# Design review: a minibinder against a Ruegeria c-type cytochrome

The starting design was a helical minibinder of 87 residues, modelled against a c-type cytochrome from an unclassified Ruegeria. All structures and binding outcomes described here were computed predictions, and none was measured in an experiment.

Target sequence: MKHKTLLSAAVICAIGGLALADSHSEGEFAKQIKARQAQMTIYSYNLGILGGMAKGEAEYDSEAAALAANNLAVATTIWMPSTWPQGSDNAATKGTRALPAIWEKFEDVGAKSQNLATAVAKLQESAGTDLDSLKAAIGPVGEACGACHKPYRAEK

Starting binder sequence: SADEAFEKFKKAGEDAFAAYNEEVKANKDDVDPEDAIAEFEAMAKAFDKELKKQFGGLEKLDYLMFKAIVISMQAKQMAKLKEILAS

Structure prediction before any mutation:
Amino acid sequence: MKHKTLLSAAVICAIGGLALADSHSEGEFAKQIKARQAQMTIYSYNLGILGGMAKGEAEYDSEAAALAANNLAVATTIWMPSTWPQGSDNAATKGTRALPAIWEKFEDVGAKSQNLATAVAKLQESAGTDLDSLKAAIGPVGEACGACHKPYRAEK
Amino acid sequence: SADEAFEKFKKAGEDAFAAYNEEVKANKDDVDPEDAIAEFEAMAKAFDKELKKQFGGLEKLDYLMFKAIVISMQAKQMAKLKEILAS
């Protein structure tokens, strides 16, 4: 058997470490991306409850509406800057739609996050009052979310 | 883009509801208030079905953002209809 030839091929297969480095590079910020996406999932879940009641897809329940709005409000207070490391954008990292512009305009991202918190606070004040109050307050929350997604998230 | 398509879709809805409200206003003496509200609600349900058809395939949060905006837009237009009917 030509043992040295096969061992030499194993050394050349260390160039496949370039492919392993590529896989490592693609997963570098996976935990951070997953964590910030989980916050978005919490928004989605609770906004879905409120939207369903507002459209008569579920019966309006004052306590359930107040709870869902409170969950949204609590979620806006979760401050996780460590989940936004430089290089975790969609140009440098797989598994995210976050645009590089986030890091170029981080003050604007902060302002839009505050606008969301303000809209959610108004929703929290009124969602449990009655159905009409919920309907009036839910749209500004949607607009505040979209204001961040338009400039800072890639189209699918 | 989905945002551009939604903006056009939202505008078309706003205009359609506003046009309906103006028709009710012009014929107020011939309109039963409960029937006018019921017709508005039927239009809103048809608009909601079209919203889900055009945008329901988006990521969940994106669809729910658009739905939330439509909910408040329709609530505002319904409030205007009720003001017309009460005047």
């Amino acid at each position: 058997m030509k043992h040295k030839t096969l061992l030499s091929a194993a050394v050349i297969c260390a160039i496949g470490g370039l492919a392993l480095a590529d896989s490592h590079s693609e997963g570098e910020f996976a935990k951070q991306i997953k964590a910030r996406q989980a916050q978005m999932t919490i928004y989605s879940y609770n906004l879905g409850i409120l939207g369903g009641m507002a459209k008569g897809e579920a019966e309006y329940d004052s306590e359930a509406a107040a709870l869902a709005a409170n969950n949204l409000a609590v979620a806006t207070t979760i401050w996780m800057p460590s989940t936004w490391p430089q290089g975790s954008d969609n140009a440098a990292t797989k598994g995210t739609r976050a645009l590089p512009a986030i890091w170029e305009k981080f003050e604007d991202v902060g302002a839009k996050s505050q606008n969301l918190a303000t809209a959610v606070a108004k929703l929290q004040e009124s969602a449990g009052t009655d159905l009409d109050s919920l309907k009036a307050a839910i749209g500004p929350v949607g607009e505040a979310c979209g204001a961040c997604h338009k400039p800072y998230r890639a189209e699918k | 883009s989905a945002d551009e398509a939604f903006e056009k879709f939202k505008k078309a809805g706003e205009d359609a509801f506003a046009a309906y409200n103006e028709e009710v206003k012009a014929n107020k003496d011939d309109v039963d208030p409960e029937d006018a509200i019921a017709e508005f609600e039927a239009m809103a349900k048809a608009f909601d079905k079209e919203l889900k058809k055009q945008f329901g395939g988006l990521e969940k949060l994106d669809y729910l953002m658009f739905k939330a905006i439509v909910i408040s837009m329709q609530a505002k237009q319904m409030a205007k209809l009720k003001e017309i009917l009460a005047s």

The binder laid its third helix across two helical stretches of the target, M40 to K55 and K135 to K150. Binder residues L61, L64, M65, A68, I69 and I71 formed a nonpolar face against this glycine-rich surface, while S72 hydrogen-bonded to the target backbone. Around the edge, charged binder residues paired with target K55, E57, R97 and R153. Each round was compared with the baseline, meaning the best design up to that point.

## Round 1: A68Q

Binder A68, which rested on target I138 and shared a backbone hydrogen bond with G139, became glutamine. The mutation was predicted to be severely damaging, and the binder could no longer be placed reliably. With the two backbones so close, there was probably little room for a longer, polar side chain.

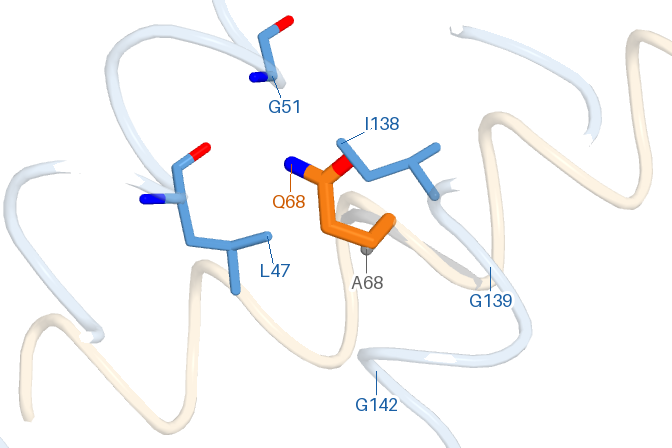
A68Q overlaid on the earlier pose near target I138 and G139, with the old side chain gray, the new one orange and target residues blue. The close-ups each come from a single predicted structure, whose polar contacts are dashed; only those that persist from model to model count as bonds in the text.

## Round 2: L61K

Lysine replaced binder L61, which sat among target M40, Y43, S44 and H149. This was predicted to be highly damaging, leaving no dependable binding arrangement. The likely cost was burying a charge in a largely nonpolar patch.

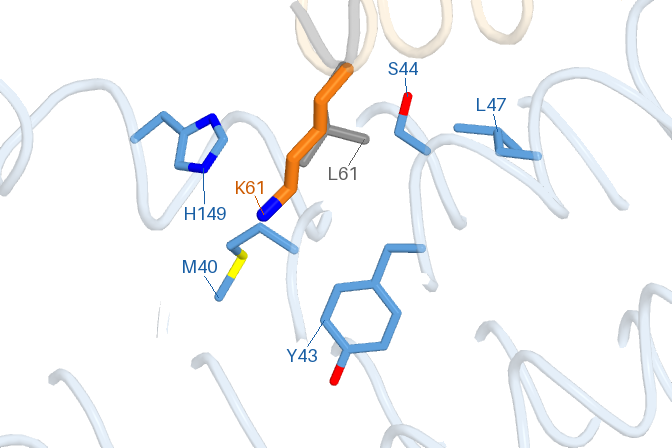
L61K overlaid on the earlier pose, beside target M40, Y43, S44 and H149.

## Round 3: D3V/L64G

Binder D3, on the first helix against target K150 and near E155, became valine, while binder L64, covering target S44, L47 and G48, became glycine. The pair was predicted to be strongly damaging, and the docking became uncertain. Glycine may have both removed packing and loosened the helix, though its effect was not separated from that of D3V.

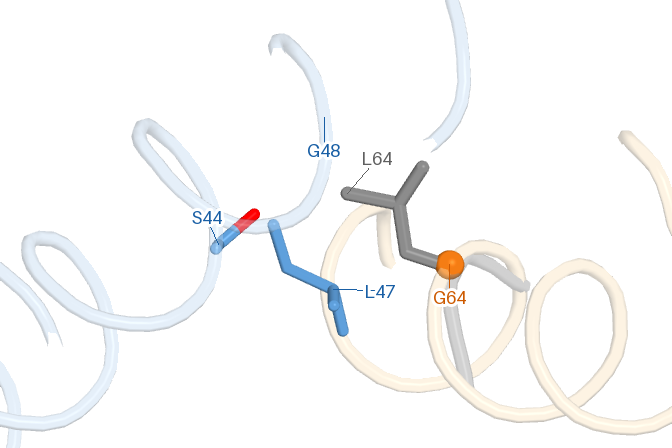
L64G overlaid on the earlier pose, facing target S44, L47 and G48.

## Round 4: L64Y/Q74E

Tyrosine replaced binder L64 over target S44, L47 and G48, and glutamate replaced binder Q74, which hydrogen-bonded to target K55. Together they were predicted to be advantageous and became the baseline. Y64 covered the same residues as leucine, and E74 formed a salt bridge with K55. Either the charge pair or a flat ring lying over the exposed backbone at glycine could have helped.

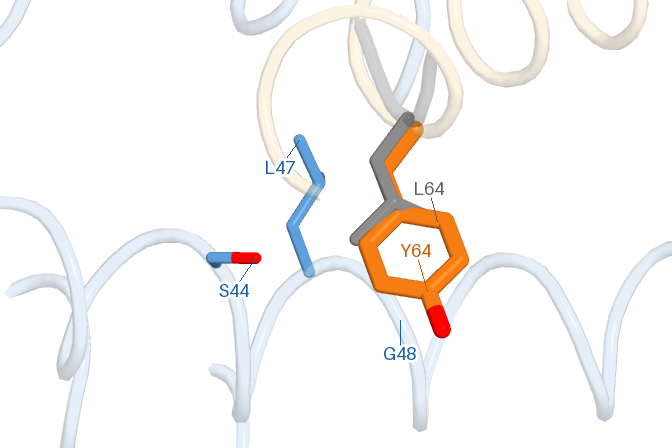
L64Y against target S44, L47 and G48.

## Round 5: Y64F

Binder Y64, lying on target S44, L47 and G48, lost its hydroxyl by becoming phenylalanine. The change was predicted to be severely damaging, with no convincing placement of the binder. The contacts did not explain this: no hydrogen bond to the target had been seen for the hydroxyl, and leucine had docked without one.

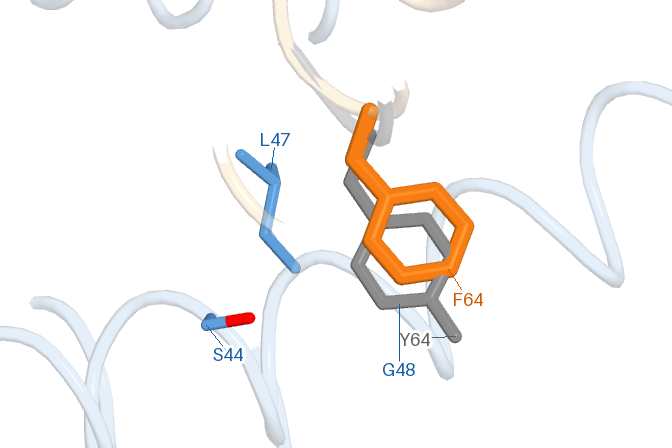
Y64F beside target S44, L47 and G48.

## Round 6: E74Q

Binder E74, salt-bridged to target K55, was returned to glutamine. The reversal was predicted to be tolerated, with essentially no change, and the baseline kept E74. Glutamine recovered its hydrogen bond to K55. Since this variant differed from the start only by L64Y, the tyrosine appeared to account for the gain in round 4.

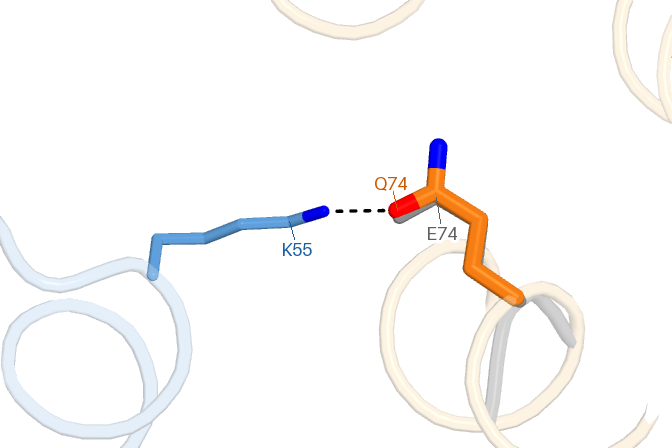
E74Q next to target K55.

## Round 7: E59D/L61F

Binder E59, a loop residue then paired with target R97 and K156, was shortened to aspartate. Binder L61, then touching target Y43, S44 and H149 with a backbone hydrogen bond to S44, became phenylalanine. The combination was predicted to be advantageous and was carried forward.

D59 only grazed target R97, R153 and K156. F61 lacked the hydrogen bond but kept leucine's neighbours and also reached target M40 and C145. Fuller packing by the ring was a plausible cause, although neither mutation was tried alone.

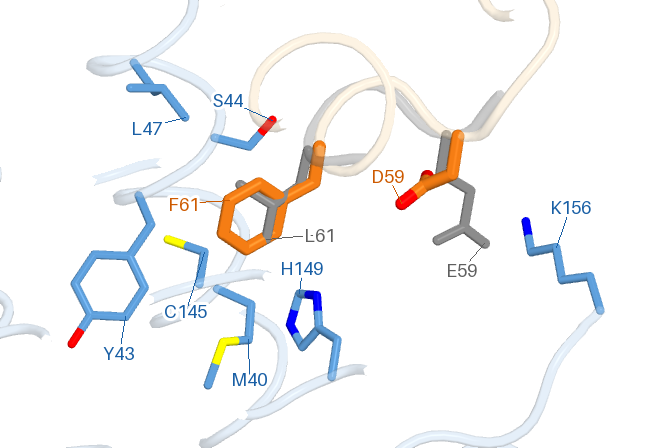
E59D/L61F with target M40, Y43, S44, C145, H149 and K156.

## Round 8: A68G/I69F

Glycine replaced binder A68 at target I138 and G139, and phenylalanine replaced binder I69 on target G142 and E143. The result was predicted to be heavily damaging, and no trustworthy complex emerged. A more flexible helix, a ring too large for the gap, or both could have been responsible.

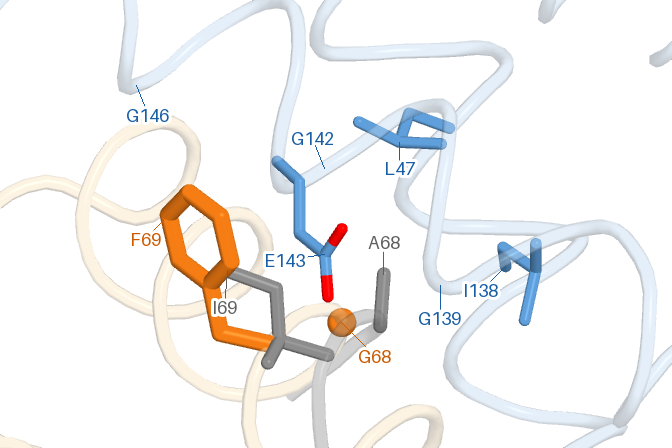
A68G/I69F near target I138, G139, G142 and E143.

## Round 9: D3E

Binder D3, touching target K150 and close to the like charge of E155, was lengthened to glutamate. This was predicted to be tolerated but neutral, so D3 stayed. E3 lost the K150 contact and remained near E155, suggesting that this peripheral contact contributed little.

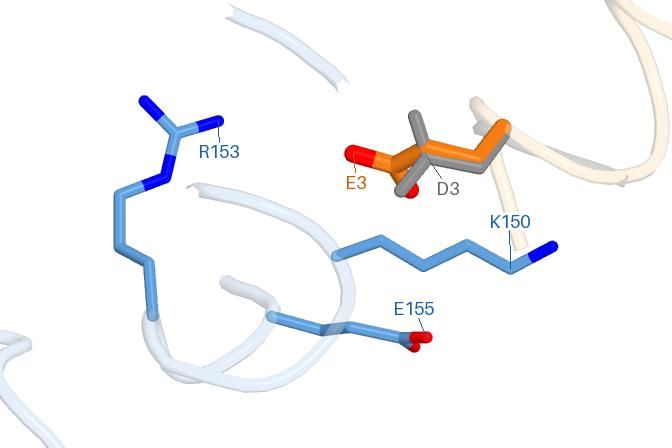
D3E near target K150, R153 and E155.

## Round 10: K67Y

Binder K67, which lay against target K55 and formed a salt bridge with E57, became tyrosine. The mutation was predicted to be very damaging, and the binder's position was left unresolved. A bulky, neutral ring may have fitted poorly at this charged edge, where it could form a salt bridge with neither neighbour.

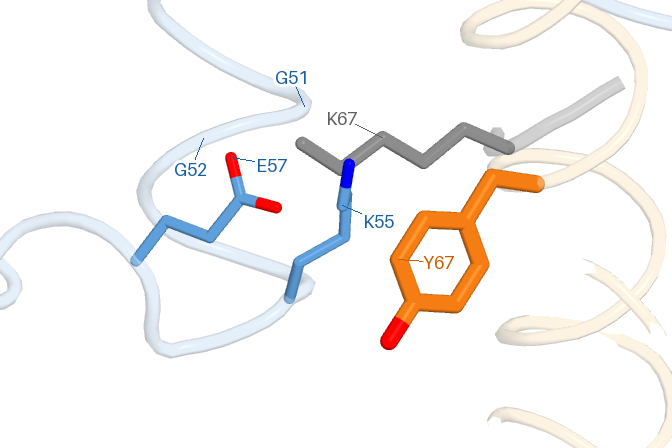
K67Y beside target G51, G52, K55 and E57.

## Round 11: K67E

The same binder lysine, beside target K55 and paired with E57, was next changed to glutamate. Reversing the charge was predicted to be advantageous, and E67 joined the baseline. It packed against target G51 and K55 and formed a salt bridge with K55, while binder E74 lost its own. Turning a like-charge contact with K55 into an attraction apparently outweighed the new proximity to acidic E57.

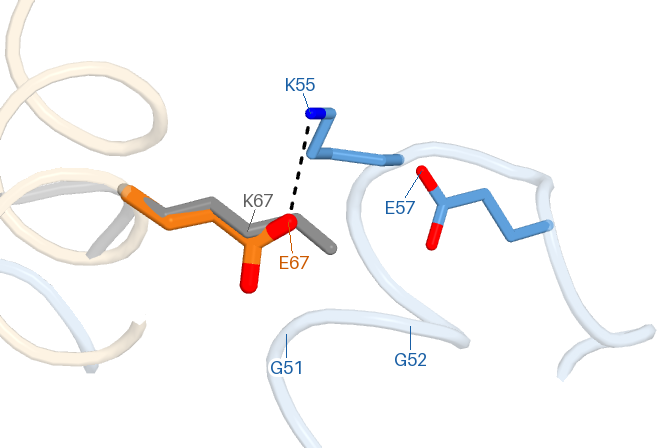
K67E beside target G51, G52, K55 and E57.

## Round 12: A68F

Phenylalanine replaced binder A68 at its close approach to target I138 and G139. It was predicted to be severely damaging. The ring reached target L47, G51, I138 and G142, and salt bridges appeared at the periphery. However, the backbone hydrogen bond disappeared, and binder F61 lost target M40, Y43 and S44. The ring probably acted as a wedge, gaining local contacts while unseating the helix.

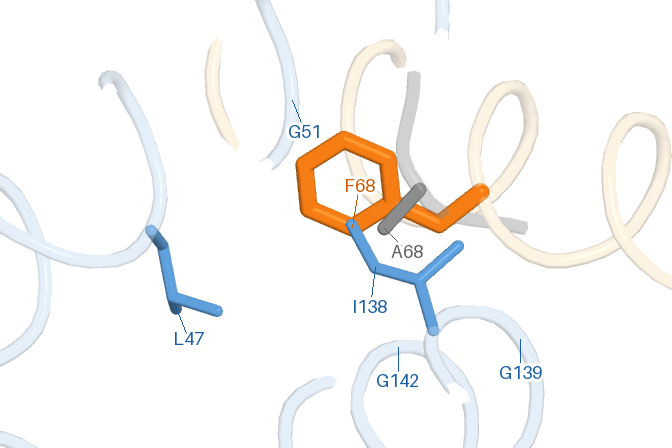
A68F among target L47, G51, I138, G139 and G142.

## Round 13: A44N/K60P

Binder A44, on the second helix without a lasting target contact, became asparagine, and binder K60, which only brushed target S44, became proline. The pair was predicted to be tolerated, without gain, and was not kept. Contacts at both positions were unchanged, though binder M65 picked up target G142. Proline probably fitted because it lay at the start of the third helix, where it disturbs backbone hydrogen bonding least.

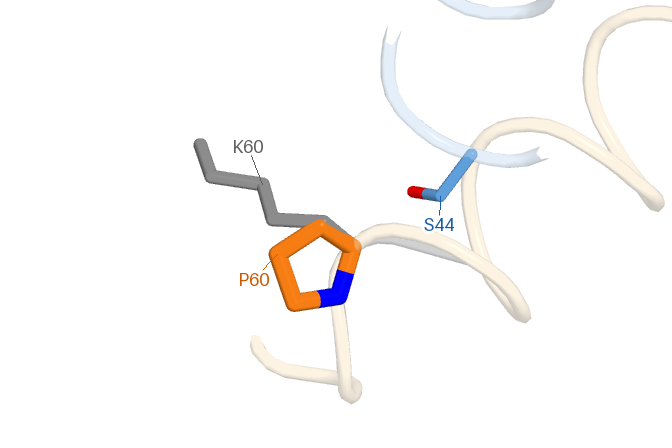
K60P near target S44.

## Round 14: D48S/I71T

Serine replaced binder D48, which touched target K55 from the second helix. Threonine replaced binder I71, which spanned target G51, A54, K55, K135 and I138. These mutations were predicted to be strongly damaging. S48 made no persistent contact, and T71 lost G51 and K55. Both reduced the packing around K55, so either could have caused the decline.

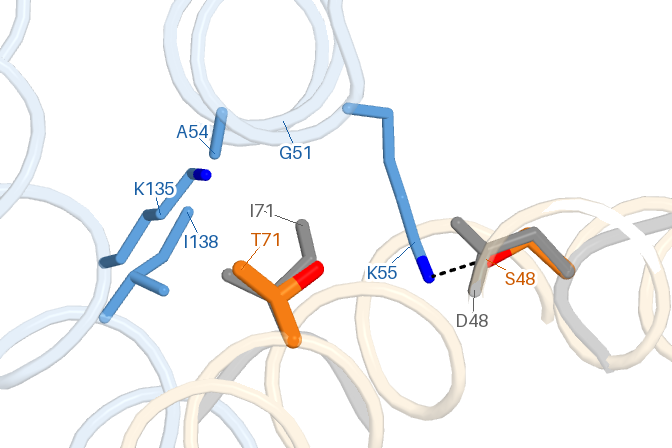
D48S/I71T with target G51, A54, K55, K135 and I138.

## Round 15: A68L/I71M

Binder A68, on target I138 and G139, became leucine, and binder I71, bridging the two target helices, became methionine. This pairing was predicted to be highly damaging. L68 touched target L47 and I138 but lost the backbone hydrogen bond, and M71 lost target G51 and I138. Binder F61 again left target M40, Y43 and S44. The resemblance to A68F suggested wedging, though I71M may have contributed.

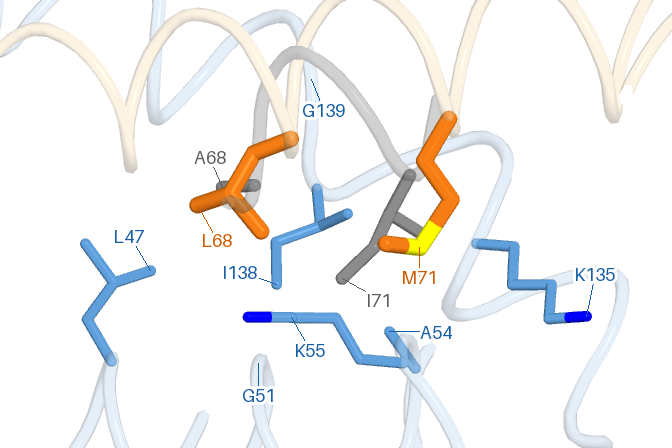
A68L/I71M with target L47, G51, K55, K135, I138 and G139.

## Round 16: A68V/A75D

Two binder alanines changed: A68, against target I138 and G139, to valine, and A75, against target K135, to aspartate. The outcome was predicted to be heavily damaging. V68 touched target L47 and I138 without the backbone hydrogen bond, while D75 kept K135 but lay near acidic target D132. Binder E67 and I71 both lost target G51, and I71 also lost I138. Crowding and charge repulsion were both plausible causes.

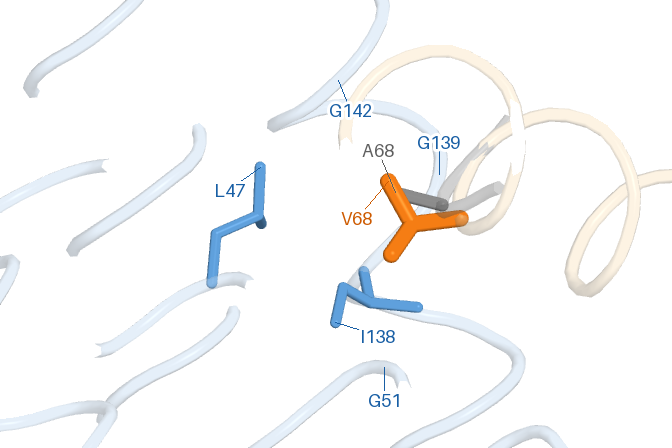
A68V near target L47, G51, I138 and G139.

## Round 17: Y64N/A68M

Asparagine replaced binder Y64 over target S44, L47 and G48, and methionine replaced binder A68 at target I138 and G139. Together they were predicted to be severely damaging. N64 left its patch and only skimmed target K55, while M68 touched target L47 and I138 but lost the backbone hydrogen bond. Binder F61 also lost target M40 and Y43. The missing ring, the added bulk or both probably shifted the helix.

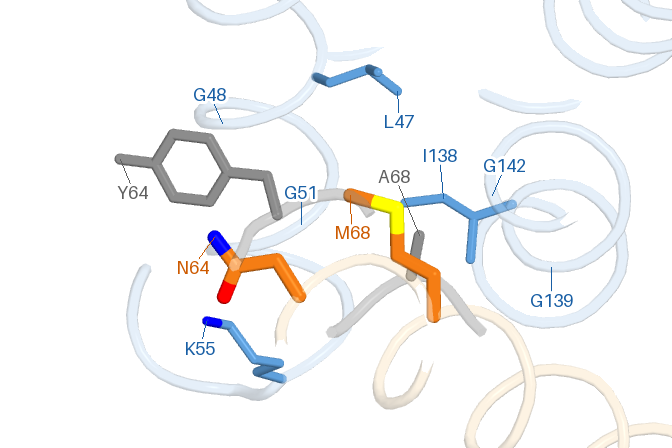
Y64N/A68M with target L47, G48, K55, I138 and G139.

## The resulting design: E59D/L61F/L64Y/K67E/Q74E

The best design was the baseline set in round 11. It was predicted to be far better than the start, with a confidently modelled interface.

Final binder sequence: SADEAFEKFKKAGEDAFAAYNEEVKANKDDVDPEDAIAEFEAMAKAFDKELKKQFGGLDKFDYYMFEAIVISMEAKQMAKLKEILAS

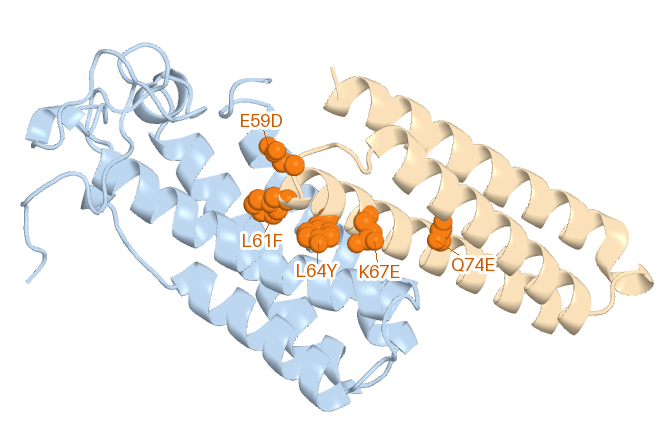
The whole final complex, with the target pale blue, the binder pale orange and side chains that differ from the start as orange spheres.

## What this target wants from a binder

The predictions favored a helix seated closely against the target's glycine-rich surface, with alanine at binder position 68. Glutamine and phenylalanine there were each damaging alone, and glycine, leucine, valine and methionine all appeared in damaging pairs. Binder A68 and S72 supplied hydrogen bonds to the target backbone.

Larger side chains were favored around that centre: phenylalanine at binder position 61, between target M40, Y43 and H149, and tyrosine at 64, over target S44, L47 and G48. Binder I71 spanned both target helices, with M65 and I69 completing the nonpolar face, though none of these three was tested alone.

At the edges, the predictions favored glutamate at binder position 67, facing target K55. In the final model, binder D59 paired with target R97 and K156, contacts that had been faint earlier, and binder D62 paired with target R153. Binder positions 3, 44, 60 and 74 each accepted a substitution with little effect.

The predictions argued against added bulk at binder position 68, lysine at 61, tyrosine at 67, and replacing Y64, even with phenylalanine. Extra local contacts were no benefit when they came at the expense of the helix's close seating.